Interviewer: How does a binder grip a surface where small hydrophobic side chains lie beside exposed backbone and charged groups? It has to cover the greasy parts while giving any polar atoms it buries a substitute for water. That is the problem facing a 93-residue minibinder against an HMA domain-containing protein from Mesangiospermae.

The target sequence is MKQKIVMKVQMNCEKGRTKAMKIAAVAEGVISVAIEREKSLVVVIGDGVDLVSLAGSLRKKLGSATIESVQEVKAESAKKKDPIICYSQYPQYPMYICSGF

The starting binder is SRKEMLRIMKNSLIKQLESYAKIIEGKDDEEAKREFRKNKKKVKRLRHKSSSKDLKEYRKSMKKLMDVIIEHADDNADFAVNIYLNMRAILRQ

Here is the predicted structure of the unmutated complex.
């Protein structure tokens, strides 16, 4: 079951944001990680993510982490077009991300 | 198709790894540089091979690259994390 997990995390500096991204990325089941800096949110899409472990790791390293929402995400491959155009999400680095995972 | 998507992802990953190589070459860790170069070459060579032996070697090299990338992601975490997760998505197939 794929989930969208939104967490409010204390990220007062660039090092804190780096830690949040690394902790989320290596967690079991995580598919994507996004940071909403202005809202101090870490947004994770994952499958079978242990929410307690993930939030605990973030809280331990960054001081606070609160789960704001968890929503089921249905991947409807029959309704979605085949690979969405892959864009560079990081303007300084040429890279391509295909959605659908 | 799913196989076509995977082929596109594997080719796109090579472009990402070439760009990330420039970052890792600037690090003061000669073992990491050596491991990255070696395994990038293997991943590029093996990405479209289908034998059991080649797939096993591909996955092994992918995991070694993932370890180097996440270990050295301090200043480029956004880029590194994106590559790491794309590599994990490829390996789940």
């Amino acid at each position: 079951m794929k989930q969208k997990i939104v967490m409010k995390v204390q990220m007062n500096c660039e090092k804190g944001r780096t830690k949040a991204m690394k902790i989320a990325a290596v967690a079991e089941g995580v598919i994507s990680v996004a940071i909403e800096r202005e809202k101090s949110l870490v947004v994770v899409i994952g499958d079978g993510v242990d929410l307690v472990s993930l939030a605990g790791s973030l809280r331990k390293k960054l001081g606070s982490a609160t789960i704001e929402s968890v929503q089921e995400v249905k991947a409807e491959s029959a309704k979605k077009k085949d690979p969405i155009i892959c864009y560079s999400q990081y303007p300084q680095y040429p890279m391509y991300i295909c959605s659908g995972f | 198709s799913r196989k076509e998507m995977l082929r596109i992802m594997k080719n796109s990953l090579i472009k990402q790894l070439e760009s990330y190589a420039k970052i890792i070459e600037g690090k003061d860790d000669e073992e990491a540089k050596r491991e990255f170069r070696k395994n990038k070459k293997k991943v590029k060579r093996l990405r479209h091979k289908s034998s059991s032996k080649d797939l096993k070697e591909y996955r092994k090299s992918m995991k070694k690259l993932m370890d180097v990338i996440i270990e050295h992601a301090d200043d480029n975490a956004d880029f590194a994390v994106n590559i790491y997760l794309n590599m994990r998505a490829i390996l789940r197939q």

Designer: All the structures and binding effects here are computed, and none is measured. In the starting model, binder helix 4 lies against a target helix bearing M21, A25 and V26, and reaches the loop and strand that follow. The binder loop leading into helix 4 meets target T18, K22 and Y93.

Interviewer: What does I83L+Y84Q do in helix 4?

Designer: It is predicted to weaken binding greatly. Binder I83 has no consistent partner, but Y84 rests against target A25 and V26, and the variant cannot be placed reliably. Glutamine may cover that hydrophobic patch poorly, though the two mutations aren't tested separately. The starting design remains the running best.

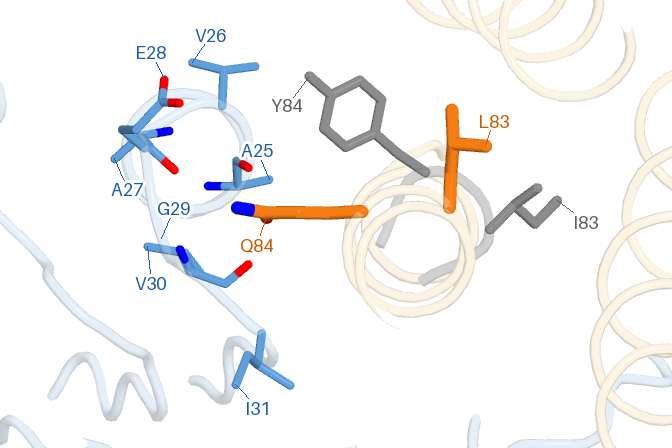
I83L+Y84Q is overlaid on the earlier pose near target A25 through I31, with old side chains gray, new ones orange and target residues blue. In every panel, a dashed line is a polar contact in that particular model; only those that persist from model to model count as bonds in the text.

Interviewer: And D74L, in the loop before that helix?

Designer: Predicted affinity falls sharply. Binder D74 forms a salt bridge with target K22 and a backbone hydrogen bond to target T18. With leucine, no dependable complex emerges. Losing the charge pair is a plausible cause, as is a change in the loop's shape.

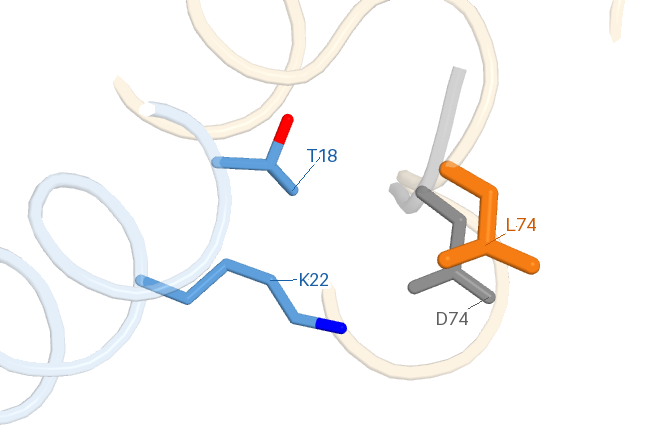
D74L is overlaid on the earlier pose beside target T18 and K22.

Interviewer: How does R88W fare, toward the end of helix 4?

Designer: It underperforms badly in silico. Binder R88 hydrogen-bonds to the backbone of target A25, A27 and V30, where the target helix ends and leaves carbonyl oxygens available. The variant has no convincing placement. A rigid, neutral indole probably cannot serve those oxygens as a flexible, positive side chain can.

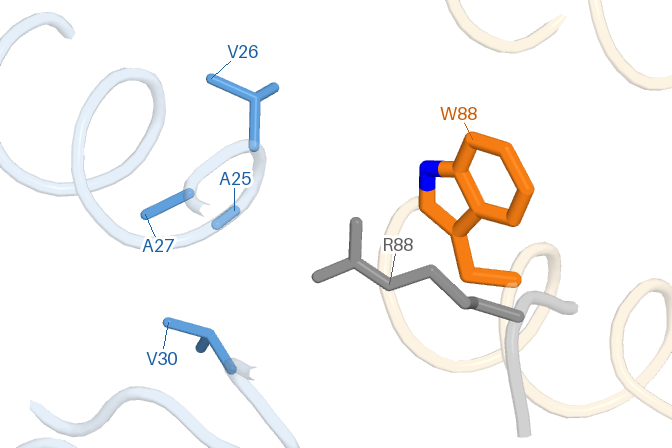
R88W is shown with target A25, V26, A27 and V30.

Interviewer: What about V81Y, in the same helix?

Designer: That variant is predicted to bind far more weakly. Binder V81 nestles against target M21 and A25. The arrangement with tyrosine is uncertain, but I infer that the space between the helices is too tight for its ring.

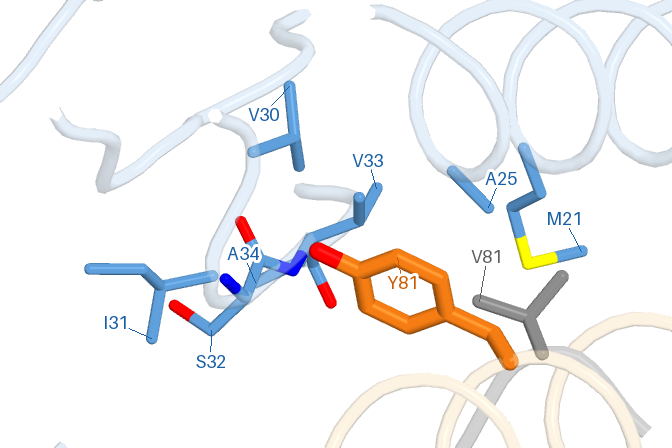
V81Y is overlaid on the earlier pose near target M21, A25 and V30 through A34.

Interviewer: What comes of L13I+D78E, in helices 1 and 4?

Designer: Predicted affinity rises greatly, and this becomes the running best. Binder L13 has no regular contact, whereas I13 grazes target Y96. Binder D78 touches target M21 and Y90, and the longer E78 keeps M21.

The binder also shifts. Its R59 gains a salt bridge with target E28, its K63 meets target V26, and its M66 meets target K22. In exchange, binder I70, A73 and V81 lose contact with target V26, K22 and A25, respectively. The reseating of helix 3 may explain the gain, but neither mutation can be credited alone.

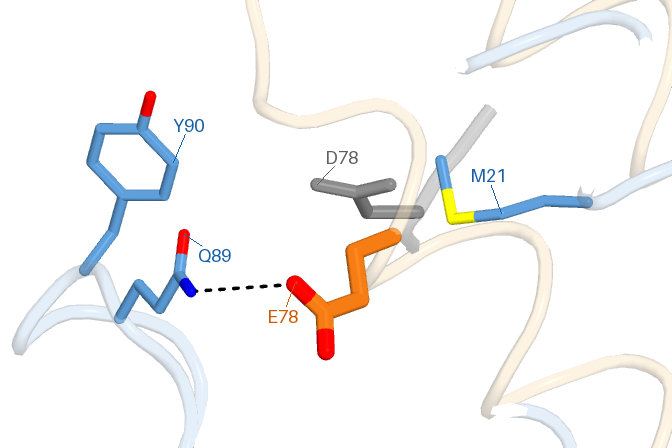
D78E is shown with target M21, Q89 and Y90.

Interviewer: Building on that, what does N76F+F79I do, where the loop joins helix 4?

Designer: It is predicted to weaken binding substantially. In the running best, binder N76 has no lasting contact, and phenylalanine finds none either. Binder F79 lies against target S88, a contact isoleucine loses. The binder moves, restoring its V81 contact with target A25 but giving up those just gained by its R59, K63 and M66, which may be the greater cost.

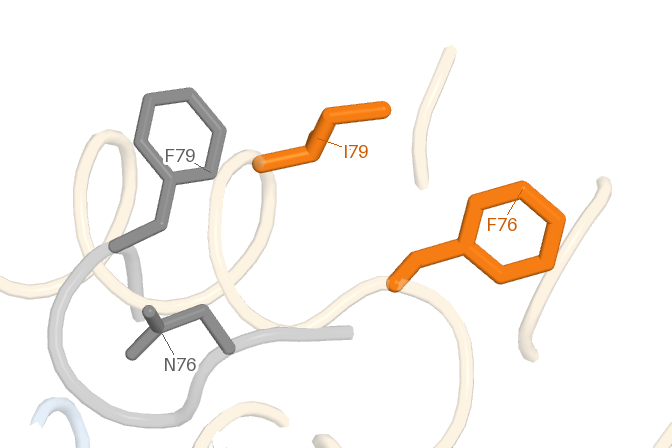
N76F+F79I is shown with the old binder overlaid on the new pose.

Interviewer: And D75N+R88Y, in the loop and helix 4?

Designer: Predicted affinity drops steeply. Binder D75 touches target Y90, while N75 does not. Binder Y88 only brushes target V30, without arginine's hydrogen bonds to the backbone. Elsewhere, binder M9 and A89 reach target P83 and F101, but binder R2 comes near target K80, another positive charge. The lost hydrogen bonds are a likely contributor, given R88W.

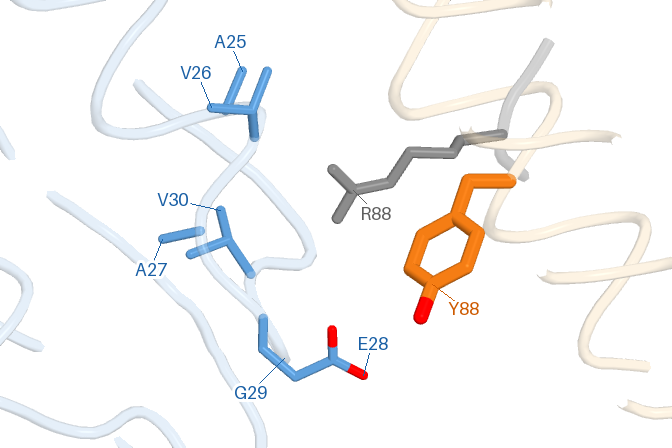
R88Y is shown with target A25 through V30.

Interviewer: What happens with two isoleucines in helix 4, Y84I+R88I?

Designer: The pair underperforms by a wide margin in silico. No trustworthy pose replaces the one in which binder Y84 covers target A25 and V26 and binder R88 bonds to the nearby backbone. Isoleucine is shorter than either and its side chain donates no hydrogen bonds, so hydrophobicity alone seems insufficient here.

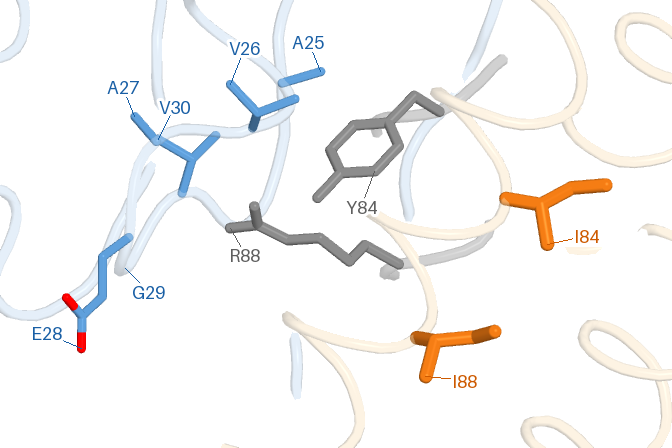
Y84I+R88I is shown with target A25 through V30.

Interviewer: How about S19E, in helix 1?

Designer: It is predicted to bind more weakly. Binder S19 sits against target Y93, and glutamate loses that contact. As the pose shifts, binder Q16 reaches target P94, but binder M66, D75 and E78 part from target K22, Y90 and M21. A larger, charged side chain may be hard to accommodate beside the aromatic ring.

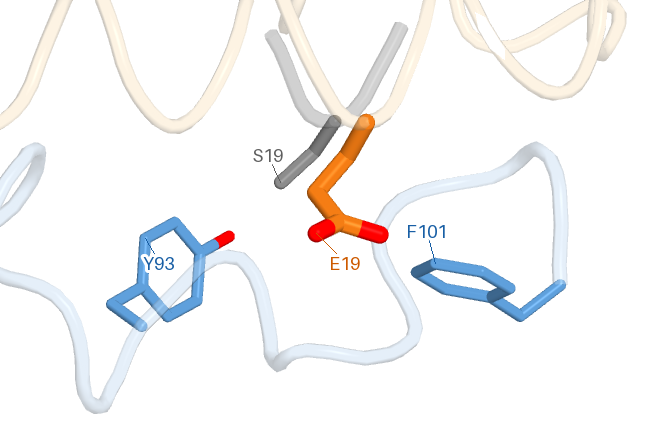
S19E is shown with target Y93 and F101.

Interviewer: What is the result of Y20W+D75L, in helix 1 and the loop?

Designer: A large fall in predicted affinity. Binder position 20 has no steady partner with either ring, and L75 touches target Y90 as aspartate does. The binder shifts, bringing its M9 to target P83 while its M66 and I70 leave target K22 and T18. Contacts at the mutated positions don't explain the result.

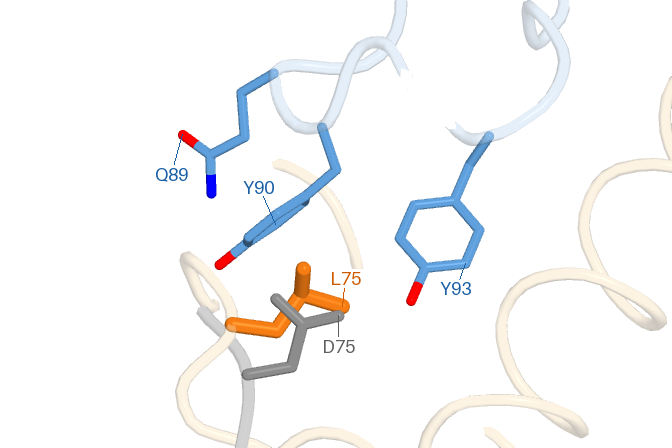
D75L is shown with target Q89, Y90 and Y93.

Interviewer: What does R88K do in helix 4?

Designer: It is predicted to strengthen binding, and joins L13I+D78E in the running best. Lysine keeps the hydrogen bonds to the backbone of target A25, A27 and V30, although binder R59 loses its salt bridge with target E28. Unlike tryptophan, tyrosine or isoleucine, lysine preserves a positive donor on a flexible chain. Its compact tip may fit among the carbonyls better than arginine's, but the contacts don't establish that.

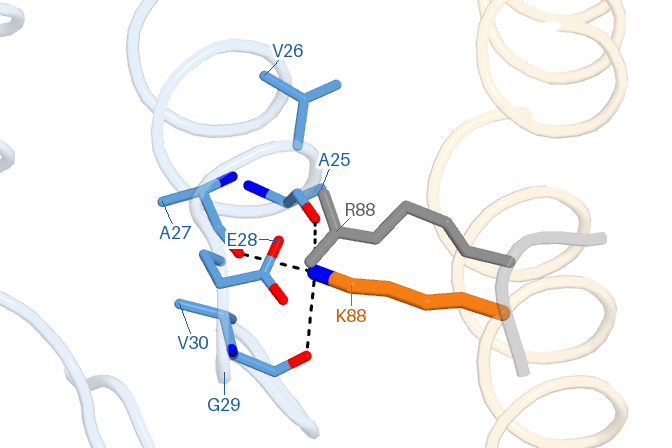
R88K is shown with target A25 through V30.

Interviewer: From there, how does M9I+M66F fare, in helices 1 and 3?

Designer: It strongly underperforms in silico. Neither methionine contacts the target consistently in this running best, nor does the new I9. Binder F66 settles against target K22 and V26, and binder Y20 and N76 both reach target Y93. These added contacts leave the loss unexplained, a reminder that touching more of the target need not improve a design.

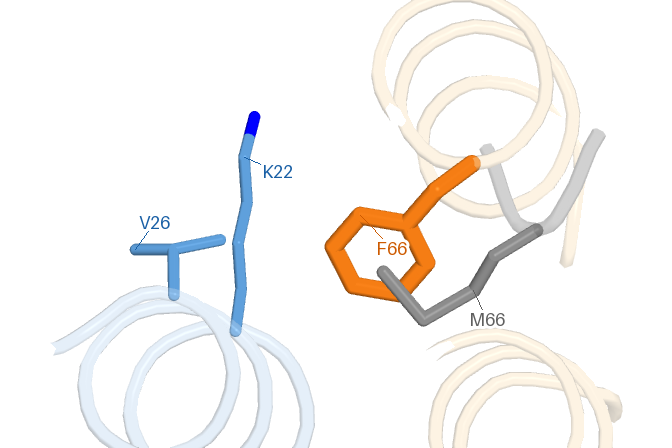
M66F is shown with target K22 and V26.

Interviewer: And Q16V+Y84L, in helices 1 and 4?

Designer: Binding is predicted to be much weaker. Binder Q16 has no regular partner, while Y84 covers target A25 and V26, and the variant's position on the target is unresolved. Glutamine, isoleucine and leucine at binder position 84 all accompany large losses. That suggests the broad ring matters, though each comes with another mutation.

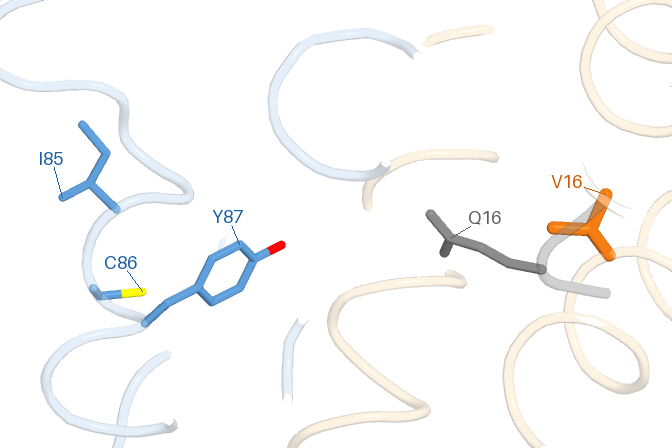
Q16V is shown with target I85, C86 and Y87.

Interviewer: What about Q16L+R92K, in those same helices?

Designer: Predicted affinity falls a long way. Binder position 16 has no stable contact before or after, but R92 forms a salt bridge with target D47 that lysine loses, and the binder adopts a different pose. Keeping a charge doesn't guarantee keeping its partner, though either mutation could drive the move.

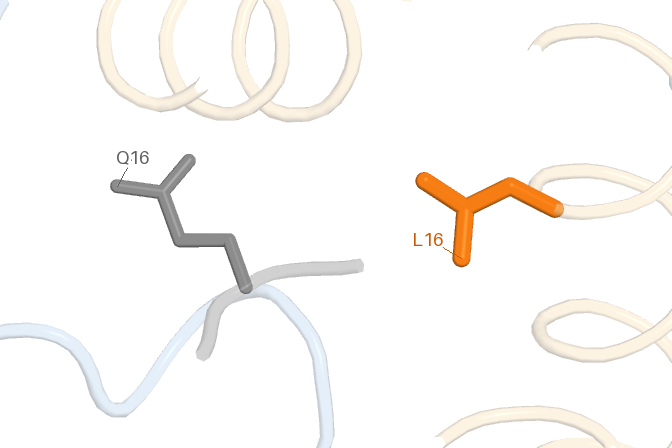
Q16L is shown with the old binder overlaid on the new pose.

Interviewer: How does L85Y+K88I turn out, in helix 4?

Designer: It is predicted to weaken binding severely. Binder L85 fits against target A25, I31 and S32, beside the backbone bonds made by binder K88. The variant yields no reliable complex. Tyrosine may crowd the junction of helix and strand while isoleucine removes the donor, and their effects can't be separated.

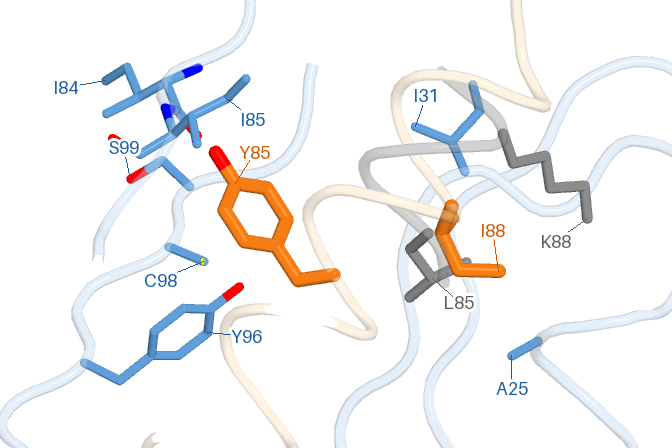
L85Y+K88I is overlaid on the earlier pose near target residues including A25, I31 and Y96.

Interviewer: What does the loop mutation D75I do alone?

Designer: Predicted affinity is essentially unchanged, so the running best stays. The pose shifts, but neither aspartate nor isoleucine holds a contact with the target. In this background, the position appears not to need its charge.

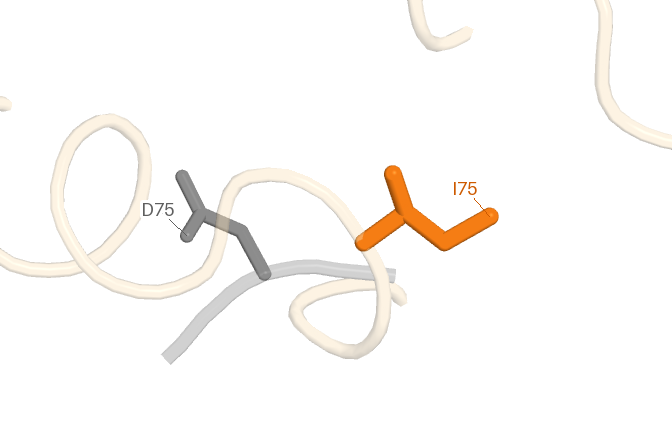
D75I is shown with the old binder overlaid on the new pose.

Interviewer: And D75E+N76D, in the same loop?

Designer: It outperforms the running best in silico and takes its place. Neither original residue has a steady contact; afterward, binder E75 just grazes target Y90 and D76 still has none. Nearby, binder A73 and D74 gain backbone hydrogen bonds to target K22 and T18, and farther off, binder Q16 meets target Y96. The pair may help indirectly, by settling the loop against the target helix.

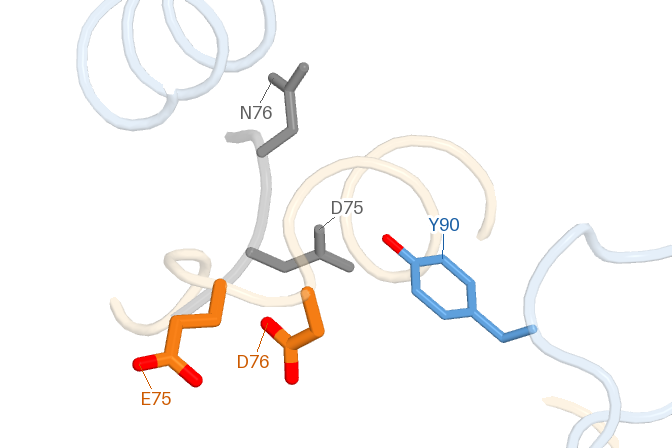
D75E+N76D is shown near target Y90, with the old binder overlaid on the new pose.

Interviewer: Which design is best overall?

Designer: The one carrying L13I+D75E+N76D+D78E+R88K. It is predicted to bind far more tightly than the start, and its interface is modelled with confidence.

Its sequence is SRKEMLRIMKNSIIKQLESYAKIIEGKDDEEAKREFRKNKKKVKRLRHKSSSKDLKEYRKSMKKLMDVIIEHADEDAEFAVNIYLNMKAILRQ

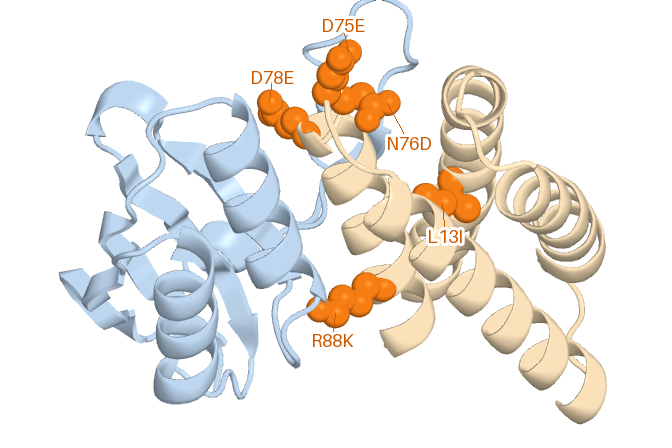
The whole final complex shows the target in pale blue, the binder in pale orange and side chains that differ from the start as orange spheres.

Interviewer: So what does this target want from a binder?

Designer: The predictions favor a closely fitted hydrophobic face on helix 4. That means compact V81 against target M21 and A25, aromatic Y84 over target A25 and V26, and L85 against target A25 and the strand from I31 to V33. The evidence for Y84 and L85 comes only from paired mutations. At binder position 88, they favor a flexible, positive donor for the backbone of target A25, A27 and V30, with lysine ahead of arginine.

Around that core, binder I70, A73, D74 and A77 hold the target helix at T18, K22 and V26. Target tyrosines provide further support: Y90 meets binder E78, Y93 meets binder I23 and F79, and Y96 meets binder Q16 and N82. The predictions favor keeping binder D74 and adding L13I+D78E and D75E+N76D as pairs. They disfavor leucine at binder position 74, glutamate at 19, a bulky ring at 81, and aromatic or purely hydrophobic side chains at 88.